# Nanobody mutations at a thioredoxin interface

The target is an archaeal thioredoxin.

Target sequence: MSSPEATSAPIHVESSDHLDELITDHEVVLVDYHAEWCGPCKMLEPTVEEIAEETDAVVAKVDIDELQELARSQQIRSVPTLQFYAHGEQLKEVIGVQSKEDLVDIIDAAA

Starting nanobody, numbered sequentially along the chain: EVQLVESGGGLVQPGGSLTLSCAASGFTSRIYLTAWYRQAPGKKRELVAGIYYNGSATYADSVKGRFTISRDNAKNSVYLQMNSLRAEDTAVYYCAAYLLTPDGTGMPLYWGQGTLVTVSS

The two are predicted to dock like this:
Amino acid sequence: MSSPEATSAPIHVESSDHLDELITDHEVVLVDYHAEWCGPCKMLEPTVEEIAEETDAVVAKVDIDELQELARSQQIRSVPTLQFYAHGEQLKEVIGVQSKEDLVDIIDAAA
Amino acid sequence: EVQLVESGGGLVQPGGSLTLSCAASGFTSRIYLTAWYRQAPGKKRELVAGIYYNGSATYADSVKGRFTISRDNAKNSVYLQMNSLRAEDTAVYYCAAYLLTPDGTGMPLYWGQGTLVTVSS
Repeated sequence: MSSPEATSAPIHVESSDHLDELITDHEVVLVDYHAEWCGPCKMLEPTVEEIAEETDAVVAKVDIDELQELARSQQIRSVPTLQFYAHGEQLKEVIGVQSKEDLVDIIDAAA
Repeated sequence: EVQLVESGGGLVQPGGSLTLSCAASGFTSRIYLTAWYRQAPGKKRELVAGIYYNGSATYADSVKGRFTISRDNAKNSVYLQMNSLRAEDTAVYYCAAYLLTPDGTGMPLYWGQGTLVTVSS
């Protein structure tokens, strides 16, 4: 069995349609809204890289300065913001840096 | 009642200068980063310059050497000195403030209403 999309590393989201496809096509998706200038976002990067490598969740990274309309439509008012999707539906939104253990717990509960 | 108020916009000739200011009020947490963005008609908003609370600054390549960002903590204000202005600098300029939560885990962000800069001969 092969996955049509790589799930071992975070995926850079290129458009709103791209994010919709990821959420629809995968059982559990962690969406990481971030910005290049965001120090806490940089602190989180190793954690979400490990999650992409070590769990079945797809990690989708959205740069809020690149995808401004998407960030606005999702009412992103803080970075980082993490949204958890399971089976195409948003289950939870968490604001700010979280420990890997906490994020994995949410992912495991969603599966 | 957090507010960011931009001022200093106006009409200026090519090669001229303007100073924009962004006055912050109502903030109960330290502003981690204050940034200037600009939006020309029909274009998306783009980062111009930013200044971190520790004083370090960053600039878009298109404005390096012409624009300087600075801060006056006593007045809770951030300034953008714009020199050698060009027609392509015409835009609405927005101030954004990125706070750091007390626990250091997140950055809420706030926007001003904008100030218009028109560079025209």

All structures and binding effects described here are computed predictions, not measurements.

## CDR2 and the CDR3 loop

The first candidate carries T58L in CDR2, where the binder's Thr58 makes no steady contact with the target. It is predicted to perform like the starting design, which remains the template, meaning the best design so far. Leu58 does not engage the target either, which probably explains why exchanging a polar side chain for a hydrophobic one matters so little.

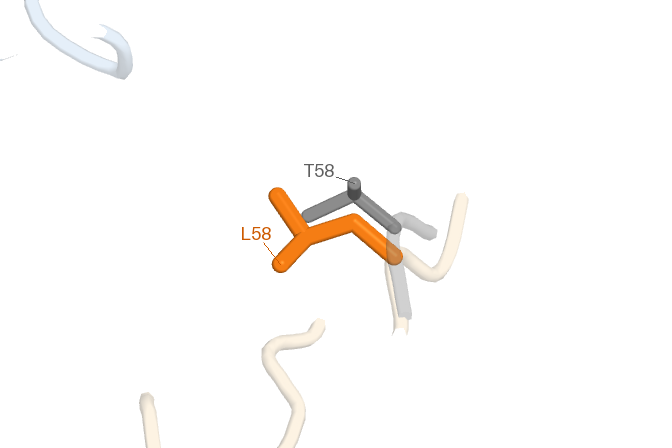
T58L, with the old side chain in gray and the new one in orange; target residues, blue in these close-ups, are too distant to appear. These views use one predicted model apiece and draw its polar contacts as dashes; a bond that most other predictions lack is treated as absent in the text.

L109M changes a CDR3 leucine that rests against the target's Arg77 and shares a backbone-to-backbone hydrogen bond with it. Our calculations indicate that the mutation strongly favors complex formation, and this candidate becomes the template. Met109 keeps the Arg77 interactions and also reaches the target's Trp37, Ile64, Ile76 and Ser78. Its longer, unbranched side chain seems able to thread into a largely hydrophobic patch that leucine leaves unfilled.

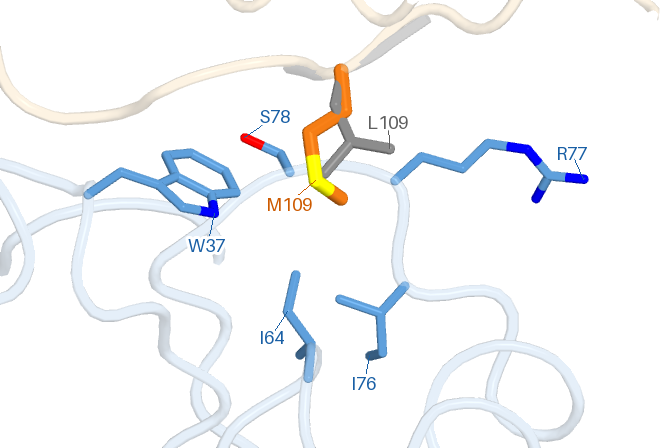
L109M among the target's Trp37, Ile64, Ile76, Arg77 and Ser78.

Y53D replaces a CDR2 tyrosine that has no lasting contact with the target. Relative to the template, it seems to leave predicted complex formation unaffected, and it is not kept. Asp53 also stays clear of the target, so its charge can presumably remain in water.

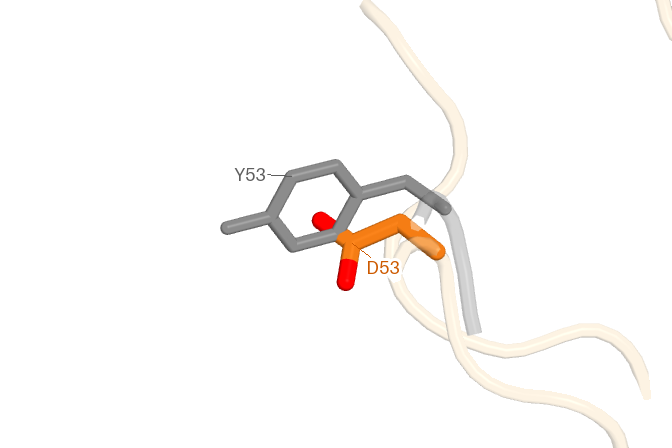
Y53D, with no target residue near enough to be drawn.

L100K puts lysine in place of a CDR3 leucine that leans on the target's Pro40. In the prediction, this binder falls far short of the template. No reliable bound arrangement emerges, so new contacts cannot be read. One plausible cause is the cost of bringing a charged group up to the nonpolar proline ring.

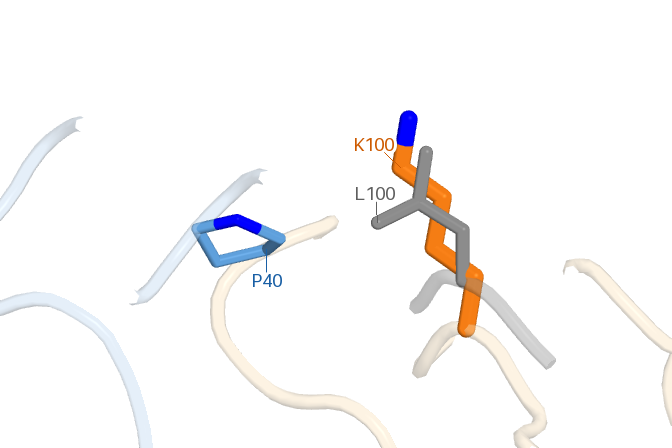
L100K beside the target's Pro40.

M109H alters the binder methionine that touches the target's Trp37, Ile64, Ile76, Arg77 and Ser78. Our calculations indicate that it strongly disfavors complex formation, so Met109 stays. The variant cannot be placed on the target with confidence. Histidine's rigid, polar ring is probably a poor match for a patch that accepts a flexible, nonpolar chain.

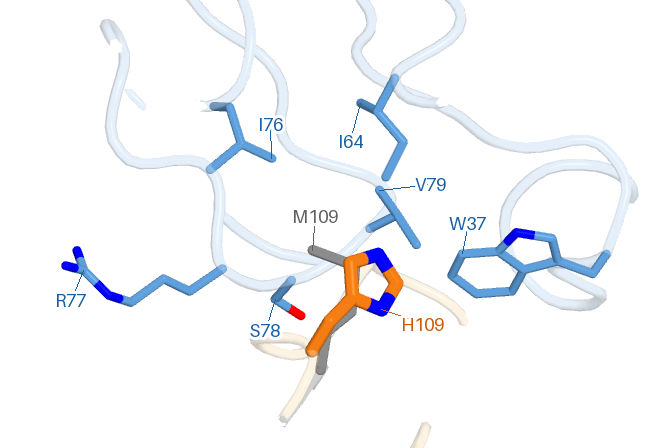
M109H laid onto the template's pose, with the target's Trp37, Ile64 and Ile76 to Val79.

T105A trims a CDR3 threonine that lies against the target's Val97, their backbones joined by a hydrogen bond. Relative to the template, modelled binding seems about the same, and Thr105 is retained. Ala105 preserves both the packing and the bond, suggesting that this position works mainly through its backbone and has little need of the hydroxyl.

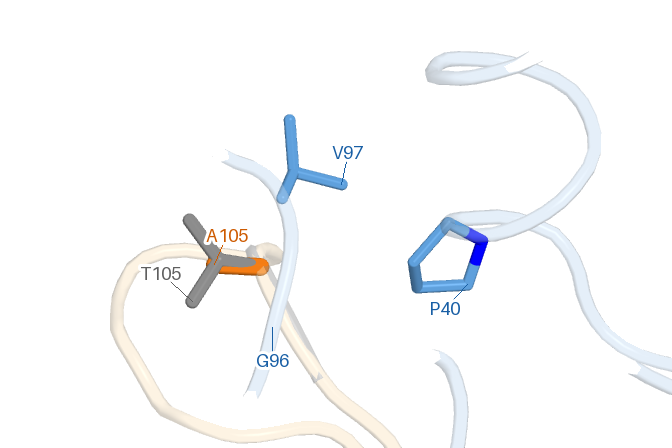
T105A near the target's Pro40, Gly96 and Val97.

## Around the target's Trp37 and Ser78 loops

M107L changes a CDR3 methionine that packs against the target's Trp37, Cys38 and Pro40, while its backbone hydrogen-bonds to Ser78 and to the Val79 backbone. This binder is predicted to outperform the template and takes its place.

Leu107 keeps the same contacts, but its surroundings adjust. The binder's Tyr32 gains a hydrogen bond to the backbone of target Gly39, while binder Leu100 leaves target Pro40 and binder Met109 leaves target Trp37. The compact, branched leucine may seat more snugly on this surface and let CDR1 approach.

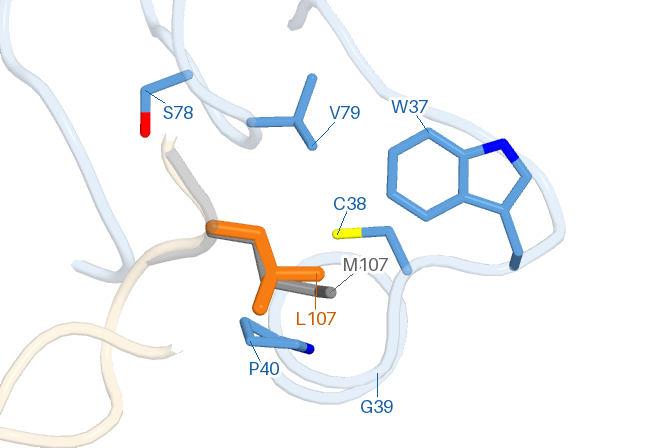
M107L against the target's Trp37 to Pro40, Ser78 and Val79.

P108K replaces a CDR3 proline that only grazes the target's Arg77 and Ser78. Our calculations indicate that it favors complex formation, and the template now carries L109M+M107L+P108K. Lys108 is just as peripheral, and the hydrogen bond from the binder's Leu107 backbone to target Ser78 disappears, so the contacts do not explain the gain. Removing proline's backbone constraint might help the neighboring residues settle.

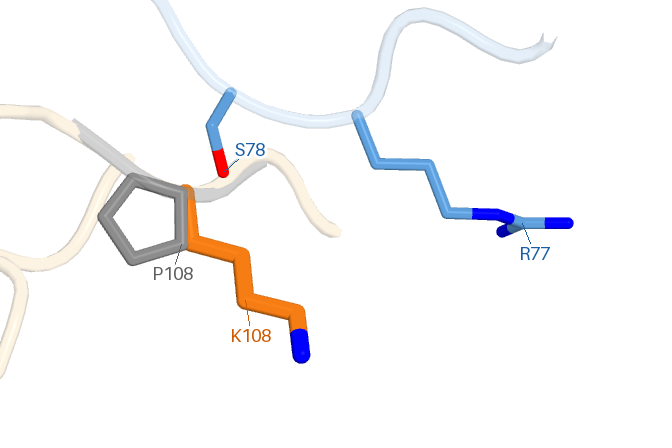
P108K next to the target's Arg77 and Ser78.

Y52Q exchanges a CDR2 tyrosine that, in the current template, hydrogen-bonds to the backbone of target Trp37. Relative to the template, the mutation is predicted to disfavor complex formation heavily, and it is dropped. The model finds no dependable pose. Glutamine can form hydrogen bonds too, but it may lack the reach and rigidity with which tyrosine presents its hydroxyl.

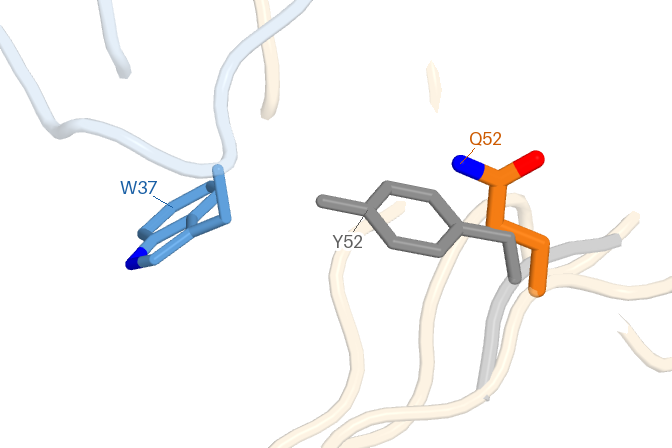
Y52Q laid onto the template's pose, beside the target's Trp37.

L107M restores methionine where the binder's leucine covers the target's Trp37, Cys38 and Pro40 and pairs with the Val79 backbone. The candidate is computed to underperform the template by a wide margin. Met107 holds those contacts, but the bond from binder Tyr32 to target Gly39 is lost, supporting the idea that leucine helps position CDR1. The penalty exceeds the earlier gain from the opposite mutation. Lys108 is now present in the binder, though the contacts do not show whether that accounts for the difference.

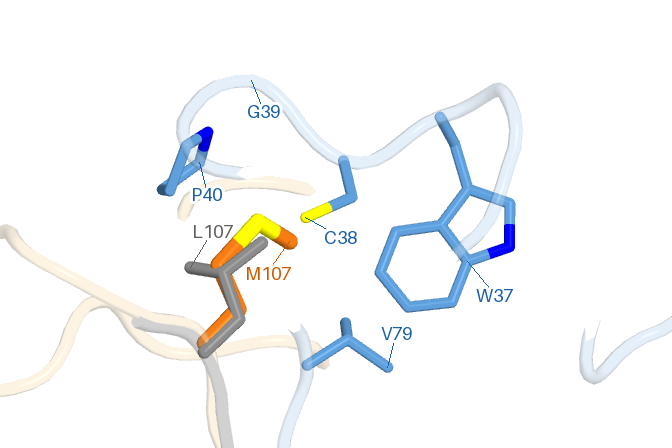
L107M with the target's Trp37 to Pro40 and Val79.

L107S puts a small polar residue in place of the same leucine, over the target's Trp37, Cys38 and Pro40. Our calculations indicate that it greatly disfavors complex formation. No trustworthy pose results. Serine is probably too short and too polar to cover this hydrophobic surface.

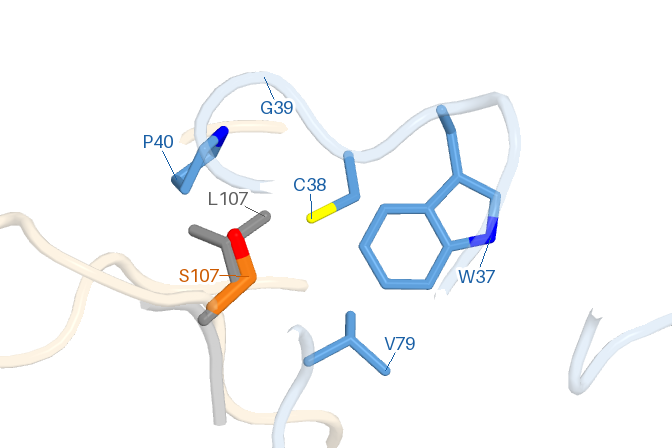
L107S facing the target's Trp37 to Pro40 and Val79.

L107D introduces a negative charge where that leucine meets the same nonpolar target residues. Relative to the template, predicted binding seems far weaker, and Leu107 stays. Again the bound arrangement is uncertain. Aspartate branches much as leucine does, but burying its carboxylate would likely mean shedding water with little compensation.

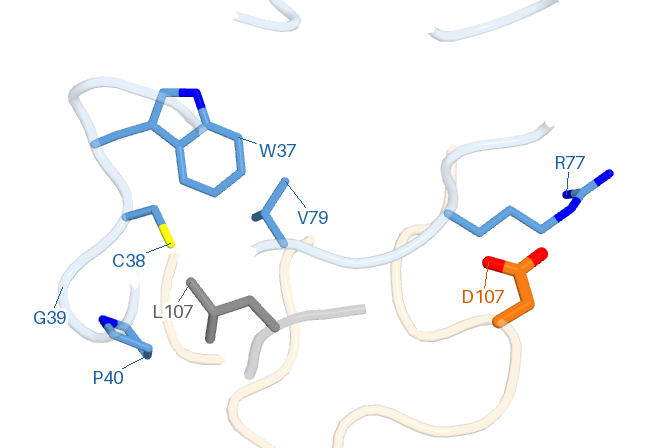
L107D laid onto the template's pose, with the target's Trp37 to Pro40, Arg77 and Val79.

## CDR3 beside the target's Arg77 and Gly96

M109D replaces the binder methionine that now lies against the target's Ile64, Ile76, Arg77 and Ser78 and bonds to the Arg77 backbone. This binder is predicted to do far worse than the template. Asp109 makes no steady contact, the pose shifts, and the binder's framework Tyr37 loses its hydrogen bond and packing with target Asp65. No salt bridge to Arg77 appears. As with histidine, the likely problem is a polar group offered to a patch lined with isoleucines.

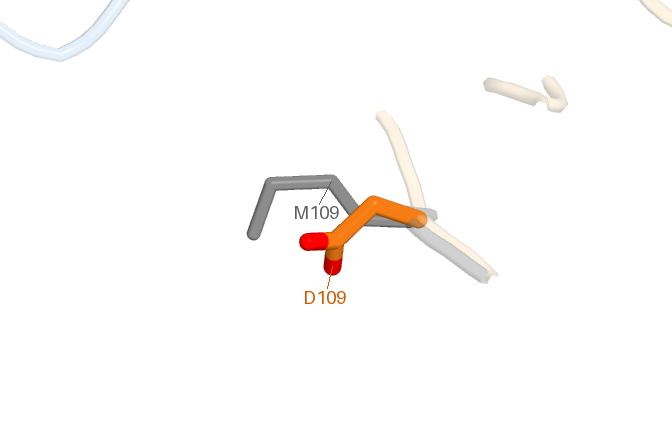
M109D, with the template laid onto the new pose and no target residue close enough to be drawn.

G106W adds a large ring at a CDR3 glycine that only brushes the target's Pro40, Val79, Pro80 and Gly96. Our calculations indicate that it disfavors complex formation, so glycine is retained.

Trp106 packs against the target's Ser78, Ile95 and Gly96, while binder Leu107 gains packing with target Val79 and binder Met109 with target Trp37. In exchange, binder Thr105 loses a contact with target Gly96, and Met109 loses target Ser78. The ring may crowd its neighbors, or the loop may need glycine's backbone freedom. Added contact does not by itself improve a design.

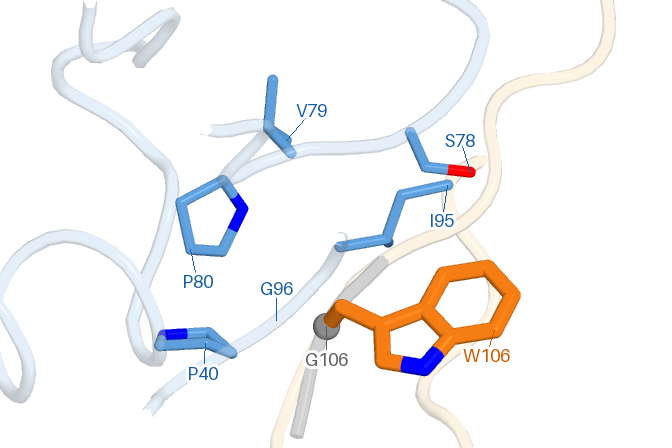
G106W among the target's Pro40, Ser78 to Pro80, Ile95 and Gly96.

## The CDRs facing the target's Trp37 to Pro40

Y52I substitutes isoleucine for the CDR2 tyrosine that hydrogen-bonds to the backbone of target Trp37. Relative to the template, it seems to disfavor the modelled complex sharply. Ile52 finds no steady partner and the binder shifts. Its Tyr98 and Leu107 both come away from target Trp37, and its Tyr32 loses the bond to target Gly39. Together with the glutamine result, this suggests that neither polarity nor hydrophobicity alone replaces Tyr52, whose well-placed hydroxyl may steady the whole region.

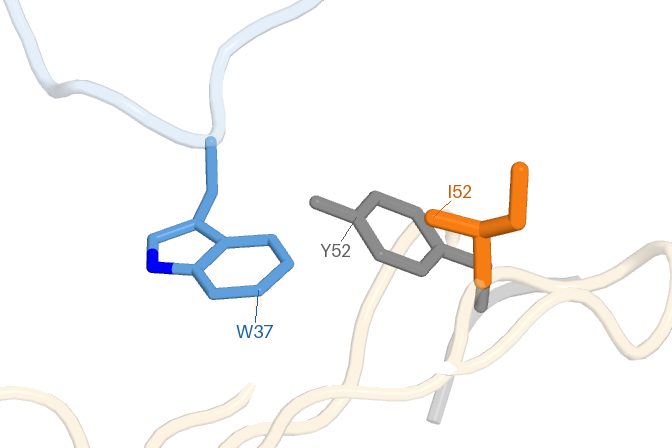
Y52I near the target's Trp37.

Y32I changes the CDR1 tyrosine that hydrogen-bonds to the backbone of target Gly39. The binder is predicted to underperform the template severely, so Tyr32 stays. Ile32 has no lasting target contact, and binder Met109 trades target Ser78 for Trp37. Isoleucine's side chain is shorter and cannot hydrogen-bond, so losing the link to Gly39 is the likely cause.

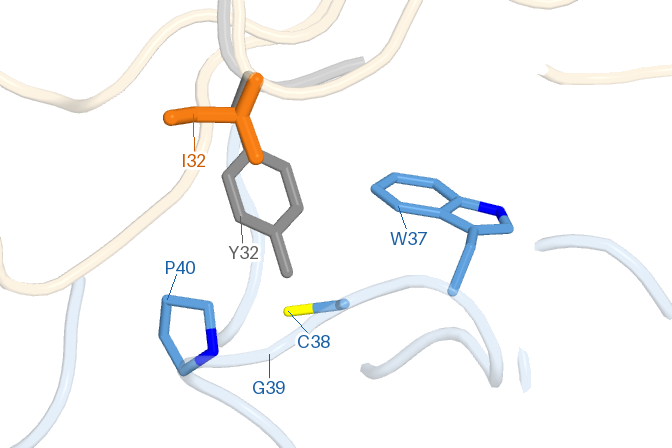
Y32I with the target's Trp37, Cys38, Gly39 and Pro40.

L107Y places an aromatic ring where the binder's leucine meets the target's Trp37, Cys38 and Pro40 and the Val79 backbone. Our calculations indicate that it strongly disfavors complex formation, and the template is unchanged. Tyr107 keeps these contacts, but binder Tyr32 again loses its bond to target Gly39. Like methionine, tyrosine extends farther than leucine and may hold CDR1 away from the target.

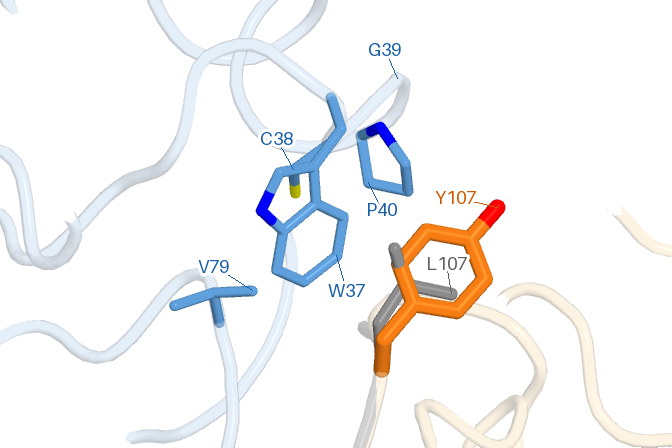
L107Y against the target's Trp37 to Pro40 and Val79.

## The whole interface

The best design carries M107L+P108K+L109M. It is predicted to bind far better than the starting nanobody, and its interface is modelled with confidence.

Final sequence: EVQLVESGGGLVQPGGSLTLSCAASGFTSRIYLTAWYRQAPGKKRELVAGIYYNGSATYADSVKGRFTISRDNAKNSVYLQMNSLRAEDTAVYYCAAYLLTPDGTGLKMYWGQGTLVTVSS

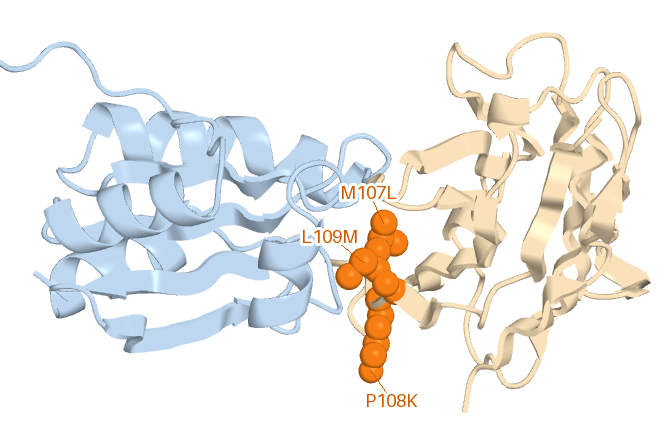
The final complex, with the target in pale blue, the binder in pale orange and the side chains of M107L+P108K+L109M as orange spheres.

The predictions favor a binder whose CDR3 pairs its backbone with the target's Arg77, Val79 and Val97 while presenting hydrophobic side chains of the appropriate shape. Binder position 107 does best with leucine over the target's Trp37, Cys38 and Pro40, and position 109 with methionine reaching toward Ile64 and Ile76. Between them, lysine is preferred to proline, for reasons the contacts leave open.

They also favor tyrosines at binder positions 32 and 52, bonded to the backbones of target Gly39 and Trp37 respectively. The binder's Leu33 and Tyr98 flank target Trp37, and its framework Tyr37, Lys44 and Arg45 hydrogen-bond with the target's Trp37, Asp65, Glu66 and Gln68, though no candidate tests these positions.

The predictions argue against polar or charged residues at binder positions 107 and 109, longer side chains at 107, lysine at 100 and tryptophan at 106. The mutations tried at 53 and 58, away from the target, and the smaller side chain at 105 make little predicted difference.